A minibinder against a ketosteroid isomerase-like protein

The starting design was a helical minibinder of 70 residues, resting its first and third helices against a ketosteroid isomerase-like protein from Alphaproteobacteria. Every structure here was computed, and every statement about binding was inferred from those models, with nothing measured.

The target sequence: MMDNHDIEALERRLRAVEDRLSIYNLISAYGPAVDACSIENNAELWTEDSVYKVGGLGEYVGHQGLRDMIEGPFHQDVTNGGSGHVLSLPHVHLDGDRAVATNYAKLFAHRDGVFTLRRLVVSRWELERRDGQWKIRRRTNVLLDGSPEGKALLARTPEGLDASNT

The starting binder: GEARARLLLPMFKFVLKRAPEELKEAFTDRFLELYNRFIDALNNPDSSPAEISKTDHEASDYLWEQAYRQ

Co-folded model of the target and the binder:
């Protein structure tokens, strides 16, 4: 009953599932990498021409920018006592070798026996498959402090969906 | 201790570089007030660890708040 056309259709469905799982794994690896201050593990997640707009703490370009962030004084301040960059399951729109995802990111910090929530943001991720691997091309954070920019990003559907159906 | 005192200064400089010119003086004055409370607590032999920690947190929290404005 299965012909080559049916096999190719099943292979496309399997690839789509594998790509989504790879993207989930990619995004979930960010927190551990930066909380461990692992410049190499973090850089591996991103393209060489990446842009990370942190939201209120600057913009970091390329792998050198990602190193500057980890070595920077704000990152050192939050990680020295223990930290958790905890990311929610992303809402992913996959389109071939590109994807757009959104999720919440929460930064928890520990100091002197007290755990606090330092930041709450919405993240928009722009992802690309390069050389057989999914990588982060761009990430944009907006602080969820009641500003209209944060609500607008939360309301935006992933690229390729009809915005009237959100 | 001294490691915290040294880290707070680059945090301050990071924010200062990015602050609007008209706000730099007020930002600097307020930070120095908080920083000096921390330094005074750190250098006072009668200070408790809790007091040193509180003044450190007050300075660092202020810097985080100001960074969000940038």
């Amino acid at each position: 009953m299965m012909d080559n056309h049916d096999i190719e259709a099943l292979e496309r469905r399997l690839r789509a599932v594998e790509d989504r799982l790879s993207i989930y794994n990619l995004i979930s690896a960010y927190g551990p990498a930066v909380d461990a201050c692992s410049i190499e593990n973090n850089a591996e997640l991103w393209t060489e021409d990446s842009v990370y707009k942190v939201g209120g703490l600057g913009e970091y370009v390329g792998h050198q920018g990602l190193r500057d962030m980890i070595e920077g004084p704000f990152h050192q301040d939050v990680t020295n006592g223990g930290s958790g960059h905890v990311l929610s399951l992303p809402h992913v729109h996959l389109d071939g070798d590109r994807a757009v995802a959104t999720n919440y990111a929460k930064l928890f910090a520990h100091r002197d026996g007290v755990f606090t929530l330092r930041r709450l943001v919405v993240s928009r991720w722009e992802l690309e498959r390069r050389d057989g691997q999914w990588k982060i091309r761009r990430r944009t954070n907006v602080l969820l402090d009641g500003s209209p920019e944060g609500k607008a990003l939360l309301a935006r559907t992933p690229e390729g969906l009809d915005a009237s159906n959100t | 201790g001294e490691a915290r005192a040294r880290l707070l200064l680059p945090m301050f400089k990071f924010v200062l570089k990015r602050a609007p010119e008209e706000l730099k003086e007020a930002f600097t004055d307020r930070f120095l007030e908080l920083y000096n409370r921390f330094i005074d607590a750190l250098n006072n032999p009668d200070s408790s660890p809790a007091e040193i920690s509180k003044t450190d947190h007050e300075a660092s929290d202020y810097l985080w708040e100001q960074a969000y404005r940038q």

The binder's first helix lay along a target helix, with L7, P10, M11, F14 and V15 covering a patch around the target's P73 and F74, and R4 forming a salt bridge to the target's D77. From the third helix, the binder's S53, H57, S60 and D61 met the target's R111, D112 and R118, while its W64 and Y68 reached toward the target's R119. Each design was compared with the working design, the best one up to that point. Throughout, the mutated residues are the binder's and their contact partners are the target's.

The first design combined L7K, P10Y, D56E and W64F. L7 had touched P73, Q76 and D77, P10 had touched P73, and D56 had no lasting partner. W64 had nestled among L57, F74, V78, R118 and R119 and hydrogen bonded to D77. The combination was predicted to bind worse. K7 paired with D77, but the binder's R4 lost that salt bridge, and F64 gave up both F74 and the hydrogen bond. Losing the indole may have mattered, though no mutation was isolated.

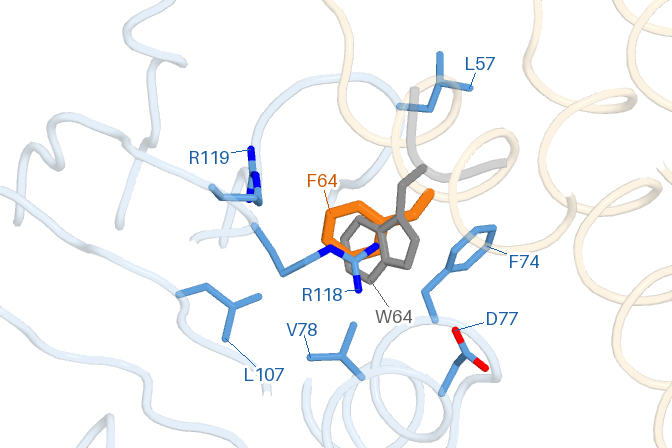
W64F near the target's F74, D77, V78 and R118, with the old side chain gray, the new one orange and target residues blue. These views use one predicted model apiece and draw its polar contacts as dashes; some don't hold up in repeat predictions, and the text doesn't count them.

Next came S60A, at a serine that hydrogen bonded to R111. It was predicted to be neutral. Alanine only grazed D77 and R111, which suggested that the serine's hydrogen bond contributed little.

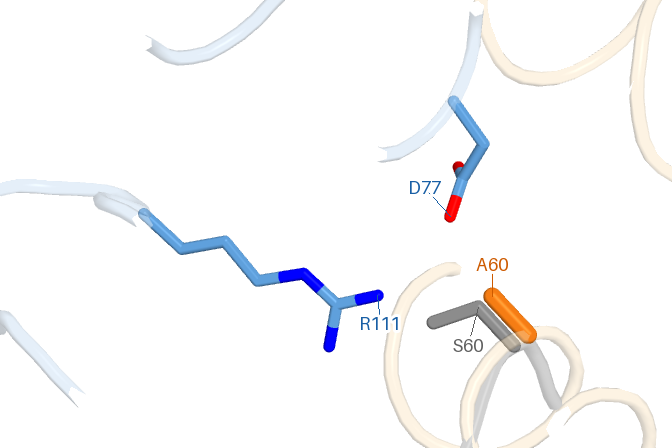
S60A beside the target's D77 and R111.

M11Y replaced the methionine lying across P73, F74 and D77. This design was predicted to bind worse. Tyrosine kept the same neighbors, but the binder's W64 lost its hydrogen bond to D77, even as its Y68 gained one to R119. The rigid ring probably disturbed the fit nearby.

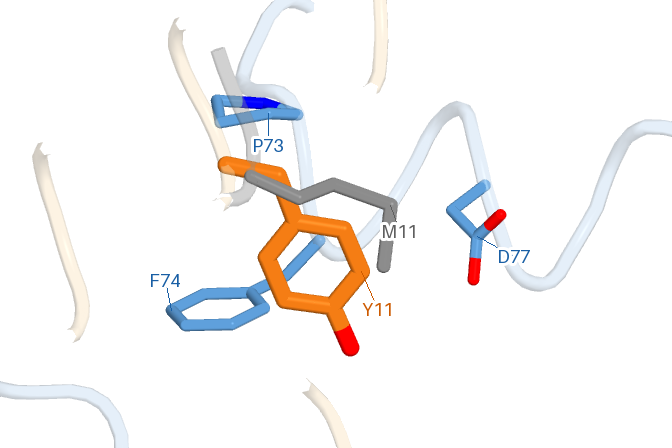
M11Y with the target's P73, F74 and D77.

S60W, L63W, W64F and Y68F then changed the third helix together. S60 had bonded to R111, L63 had brushed F74, W64 had bonded to D77, and Y68 had bonded to the backbone of R118 while touching R119 and L143. The set was predicted to be deleterious. W60 took over contacts with D77 and V78, and F68 moved toward V54, G56 and G58. The added bulk seemed to have shifted the helix, with new contacts failing to repay the old.

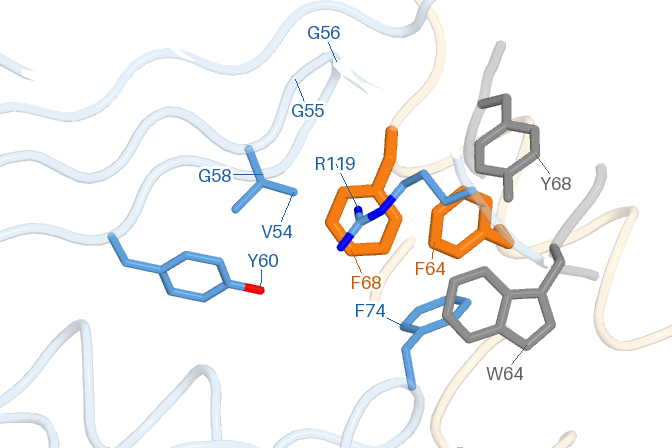
Y68F and W64F among the target's V54, G56, G58, F74 and R119.

With S60M, the serine bonded to R111 became a long, flexible methionine. The mutation was predicted to be very harmful. The binder no longer had a reliable modelled position on the target. Since alanine had been tolerated, size was a likelier cause than the missing hydroxyl.

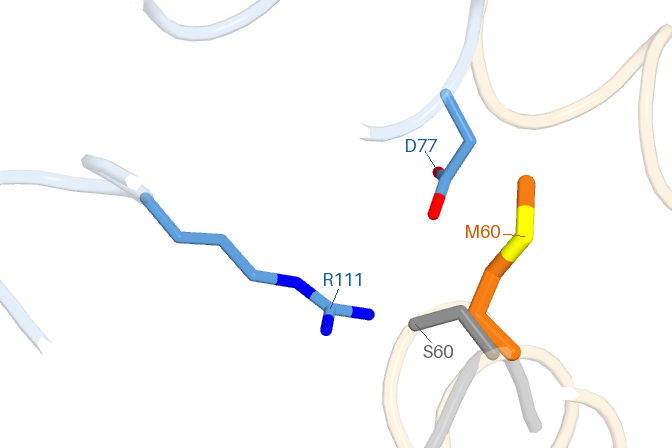
S60M near the target's D77 and R111.

M11L put another hydrophobic residue at the contact with P73, F74 and D77. It was predicted to bind far worse, and no trustworthy complex emerged. Leucine is close to methionine in size but branched, so this spot may have needed a slender chain that could bend.

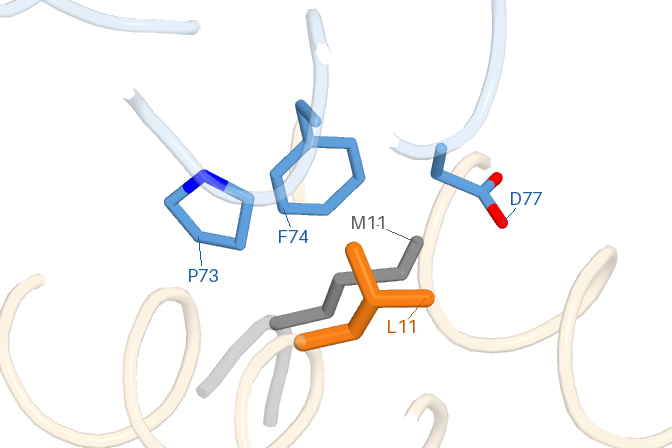
M11L alongside the target's P73, F74 and D77.

Another design carried P20E, S53K, S60T and Y68D. P20 sat in a loop without a regular partner, S53 bonded to D112, S60 bonded to R111, and Y68 met R118, R119 and L143. Together these were predicted to be strongly deleterious. The docking became too uncertain to read contacts from. Trading the tyrosine ring for a short acid was one plausible cause among several.

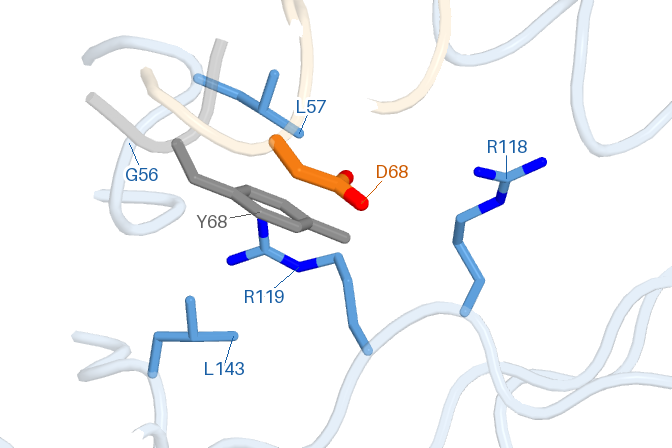
Y68D laid onto the earlier design's pose, near the target's R118, R119 and L143.

S60F placed an aromatic ring where serine had bonded to R111. The design was predicted to bind much worse. As with methionine, the model settled on no dependable arrangement, again suggesting little room at this position.

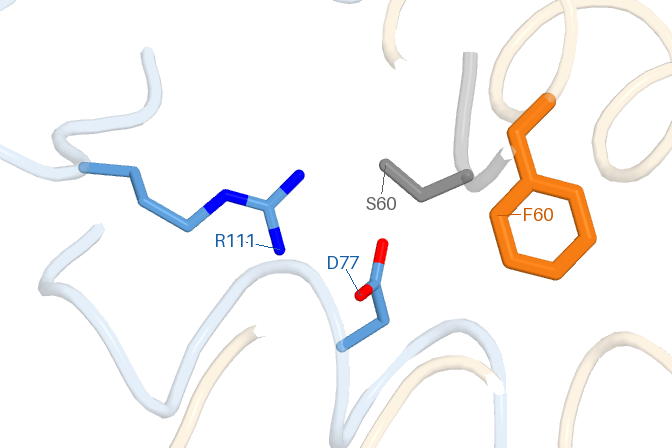
S60F laid onto the earlier design's pose, beside the target's D77 and R111.

M11P returned to the methionine over P73, F74 and D77. This was predicted to be severely harmful, leaving the binder's placement unresolved. Proline lacks methionine's reach and has no backbone NH, so it may also have distorted the helix.

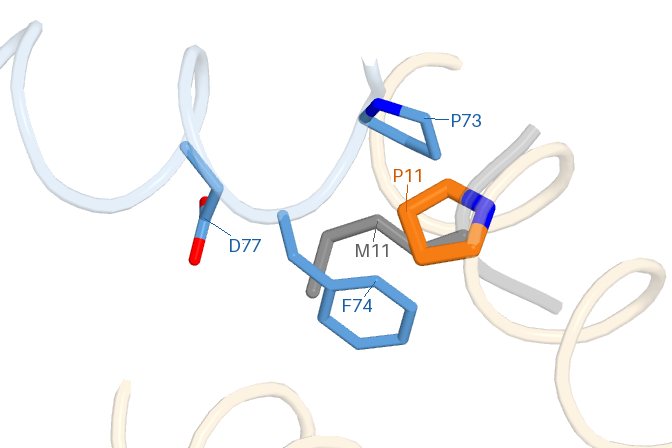
M11P with the target's P73, F74 and D77.

Then S53K was tried alone, at the serine that hydrogen bonded to D112. It was predicted to be beneficial and entered the working design. Lysine lay against D112 and formed a salt bridge with it. A long, positive side chain probably suited this acidic loop residue better than a short hydroxyl.

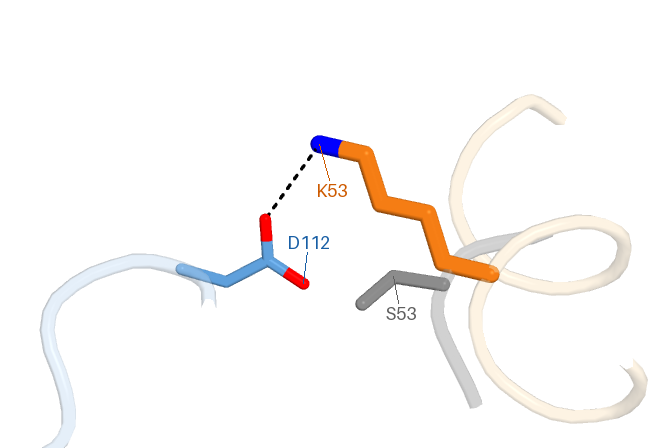
S53K next to the target's D112.

On that background, F14Y added a hydroxyl to the ring touching L57, P73 and F74. The mutation was predicted to be harmless but no help, and was not kept. Tyrosine hydrogen bonded to the target's Y60 and the backbone of L57, while losing P73. Those bonds may only have repaid the cost of taking polar groups out of water.

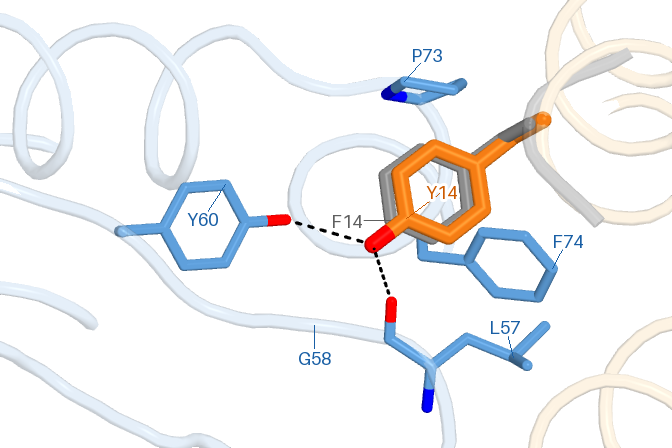
F14Y among the target's L57, Y60, P73 and F74.

L63V shortened a leucine that now rested against F74. It was predicted to bind worse. Valine still reached F74, so the contacts offered no explanation, although its weaker preference for helices could have contributed.

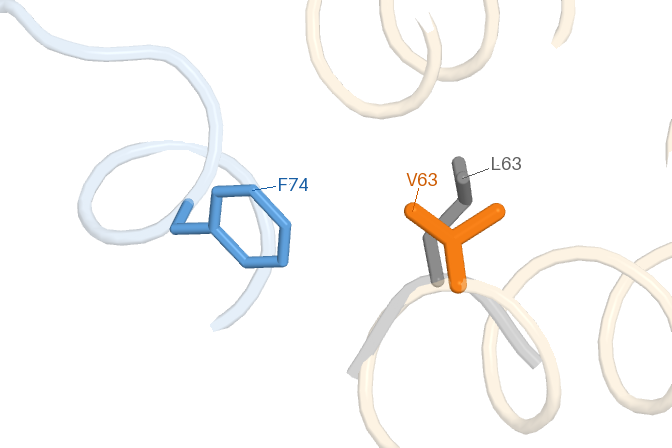
L63V beside the target's F74.

R4K, M11E, H57E and Y68N came as a group. R4 had paired with D77, M11 had covered P73, F74 and D77, H57 had touched R111 and bonded to D112, and Y68 had met R118, R119 and L143. The group was predicted to be highly deleterious. K4 kept its salt bridge but sat near the positive R111, and N68 lost the backbone bond to R118. E57 paired with R111, yet it approached D112, just as E11 approached D77. Repulsion between acids was a likely contributor.

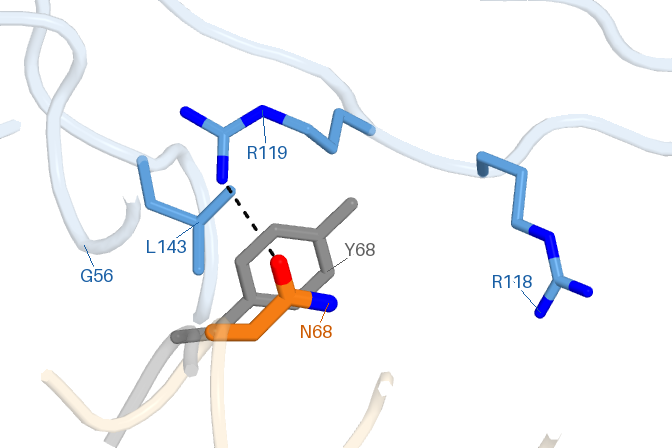
Y68N near the target's R118, R119 and L143.

M11L was tried again, now alongside K53, with methionine still spanning P73, F74 and D77. Once more it was predicted to bind far worse. No credible binding mode appeared, so the lysine had not made up for the change.

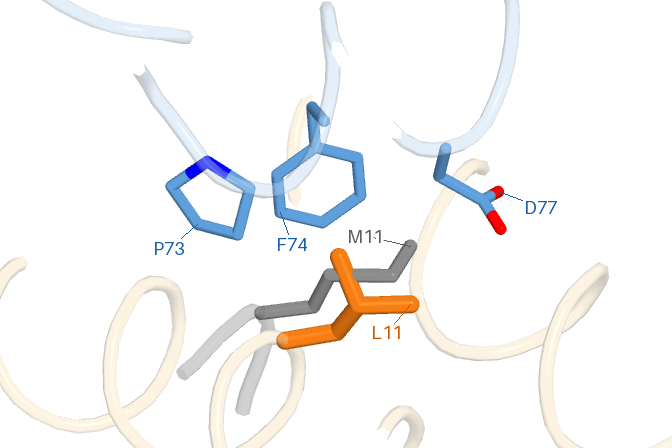
M11L by the target's P73, F74 and D77.

The next design joined P10I, F14I, K53R and H57W. P10 had touched P73, F14 had touched L57, P73 and F74, K53 had paired with D112, and H57 had met R111 and D112. This set was predicted to be harmful. I10 stayed on P73 and R53 preserved the salt bridge, but I14 retained only P73 and W57 made no hydrogen bond to D112. Either loss might have counted.

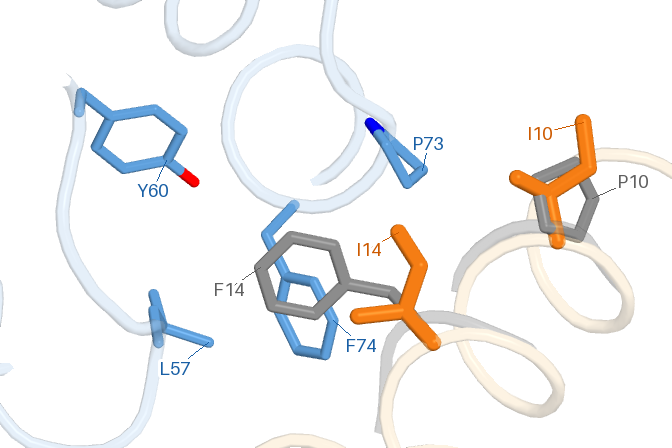
F14I and P10I with the target's L57, Y60, P73 and F74.

P10K changed the first-helix proline that leaned on P73. It was predicted to bind better, and it joined K53 in the working design. Lysine simply touched P73 as well, so no new partner explained the gain. Replacing a proline may have steadied the helix, or the positive charge may have suited the acidic surroundings.

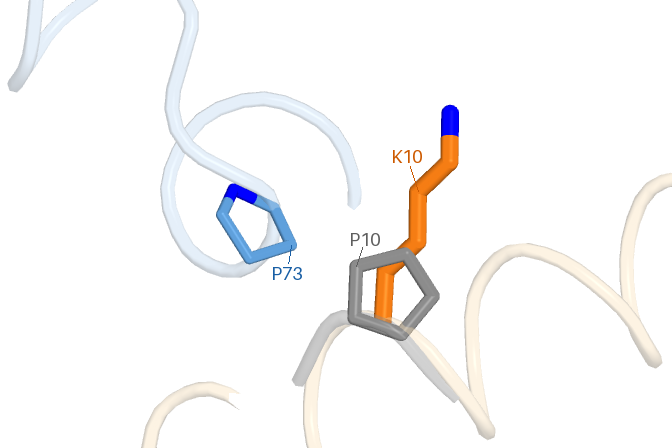
P10K against the target's P73.

F14I was then tested by itself, with phenylalanine now contacting P73 and F74. The mutation was predicted to be deleterious. Isoleucine kept both partners, leaving the cause unclear. Its shorter side chain, branched close to the backbone, may have fitted them less well.

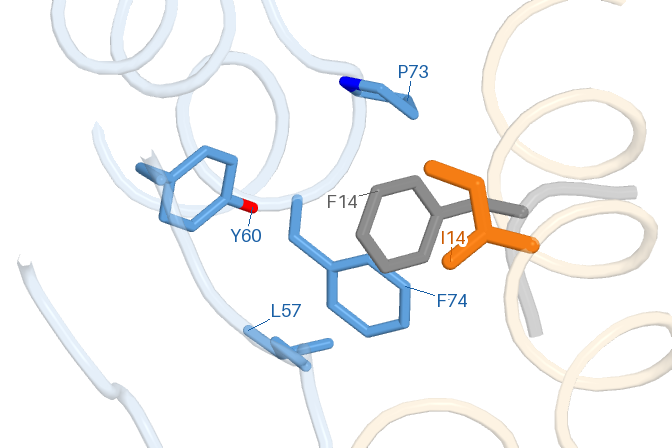
F14I near the target's L57, Y60, P73 and F74.

K10R, F14H, D61E and L63I followed. K10 had touched P73, F14 had touched P73 and F74, D61 had paired with both R111 and R118, and L63 had touched F74. The design was predicted to bind far worse. R10 added hydrogen bonds to Q76 and the backbone of E71, and H14 added one to the backbone of L57. However, E61 held only R118, and the binder's H57 and S60 lost their bonds to D112 and R111. The damage to that polar network probably outweighed the additions.

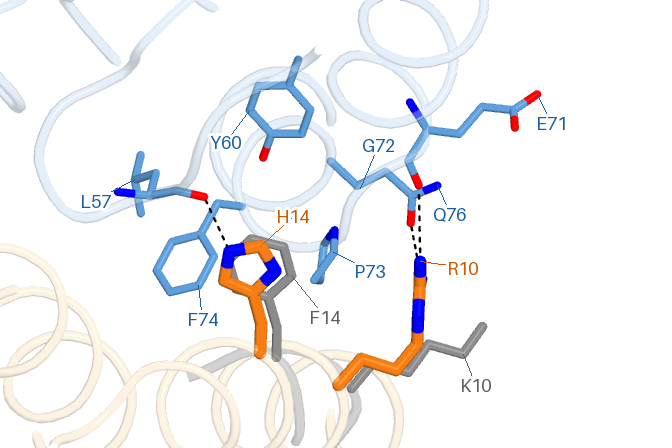
F14H and K10R among the target's L57, E71, P73, F74 and Q76.

E2K, R4K, F14Q and S60T were also made together. E2 had no consistent partner, R4 paired with D77, F14 touched P73 and F74, and S60 bonded to R111. The combination was predicted to be helpful and became the working design. K2 remained free, K4 kept the salt bridge, and T60 made only glancing contact. Q14 held both neighbors and hydrogen bonded to the target's Y60, while the binder's R18 gained contact with G58. The new bond or the extra positive charge may have helped, but no single mutation could be credited.

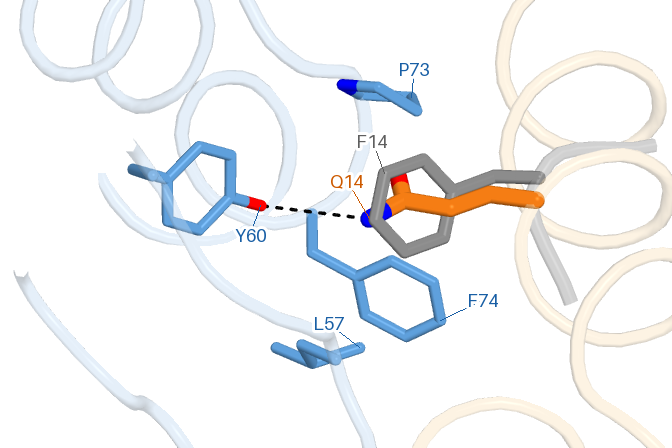
F14Q with the target's L57, Y60, P73 and F74.

That design was the best overall, carrying E2K, R4K, P10K, F14Q, S53K and S60T. It was predicted to bind far better than the start, with a confidently modelled interface.

Its sequence: GKAKARLLLKMFKQVLKRAPEELKEAFTDRFLELYNRFIDALNNPDSSPAEIKKTDHEATDYLWEQAYRQ

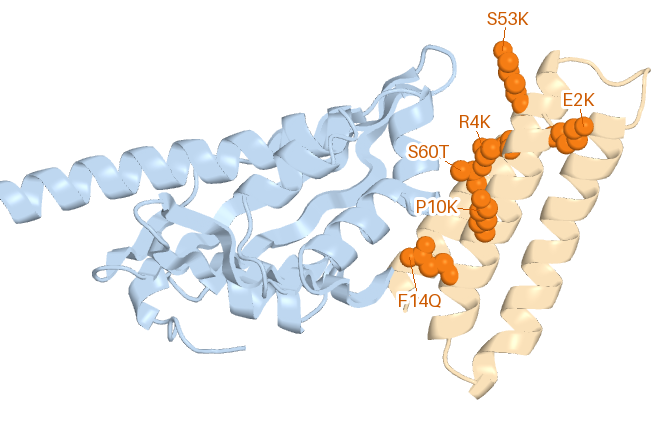
The final complex, with the target pale blue, the binder pale orange and side chains that differ from the start as orange spheres.

Taken together, the predictions favored covering the target's P73 and F74 with the binder's L7, M11, V15 and L63. Methionine at binder position 11 outdid every replacement, and leucine at 63 outdid valine. Lysine was preferred to proline at 10, while position 14 accepted phenylalanine, tyrosine or, with other changes, glutamine. The binder's W64 and Y68 supplied broad contacts and hydrogen bonds, and every design that altered them was predicted to bind worse, though always with other mutations present.

Around that center, the predictions favored complementary charges: a positive binder residue at 4 for the target's D77, lysine at 53 near its D112, and aspartate at 61 for its R111 and R118, with the binder's H57 bridging R111 and D112. They favored a small residue at binder position 60, and argued against bulk there, isoleucine at 14, and acids placed beside the target's D77 or D112.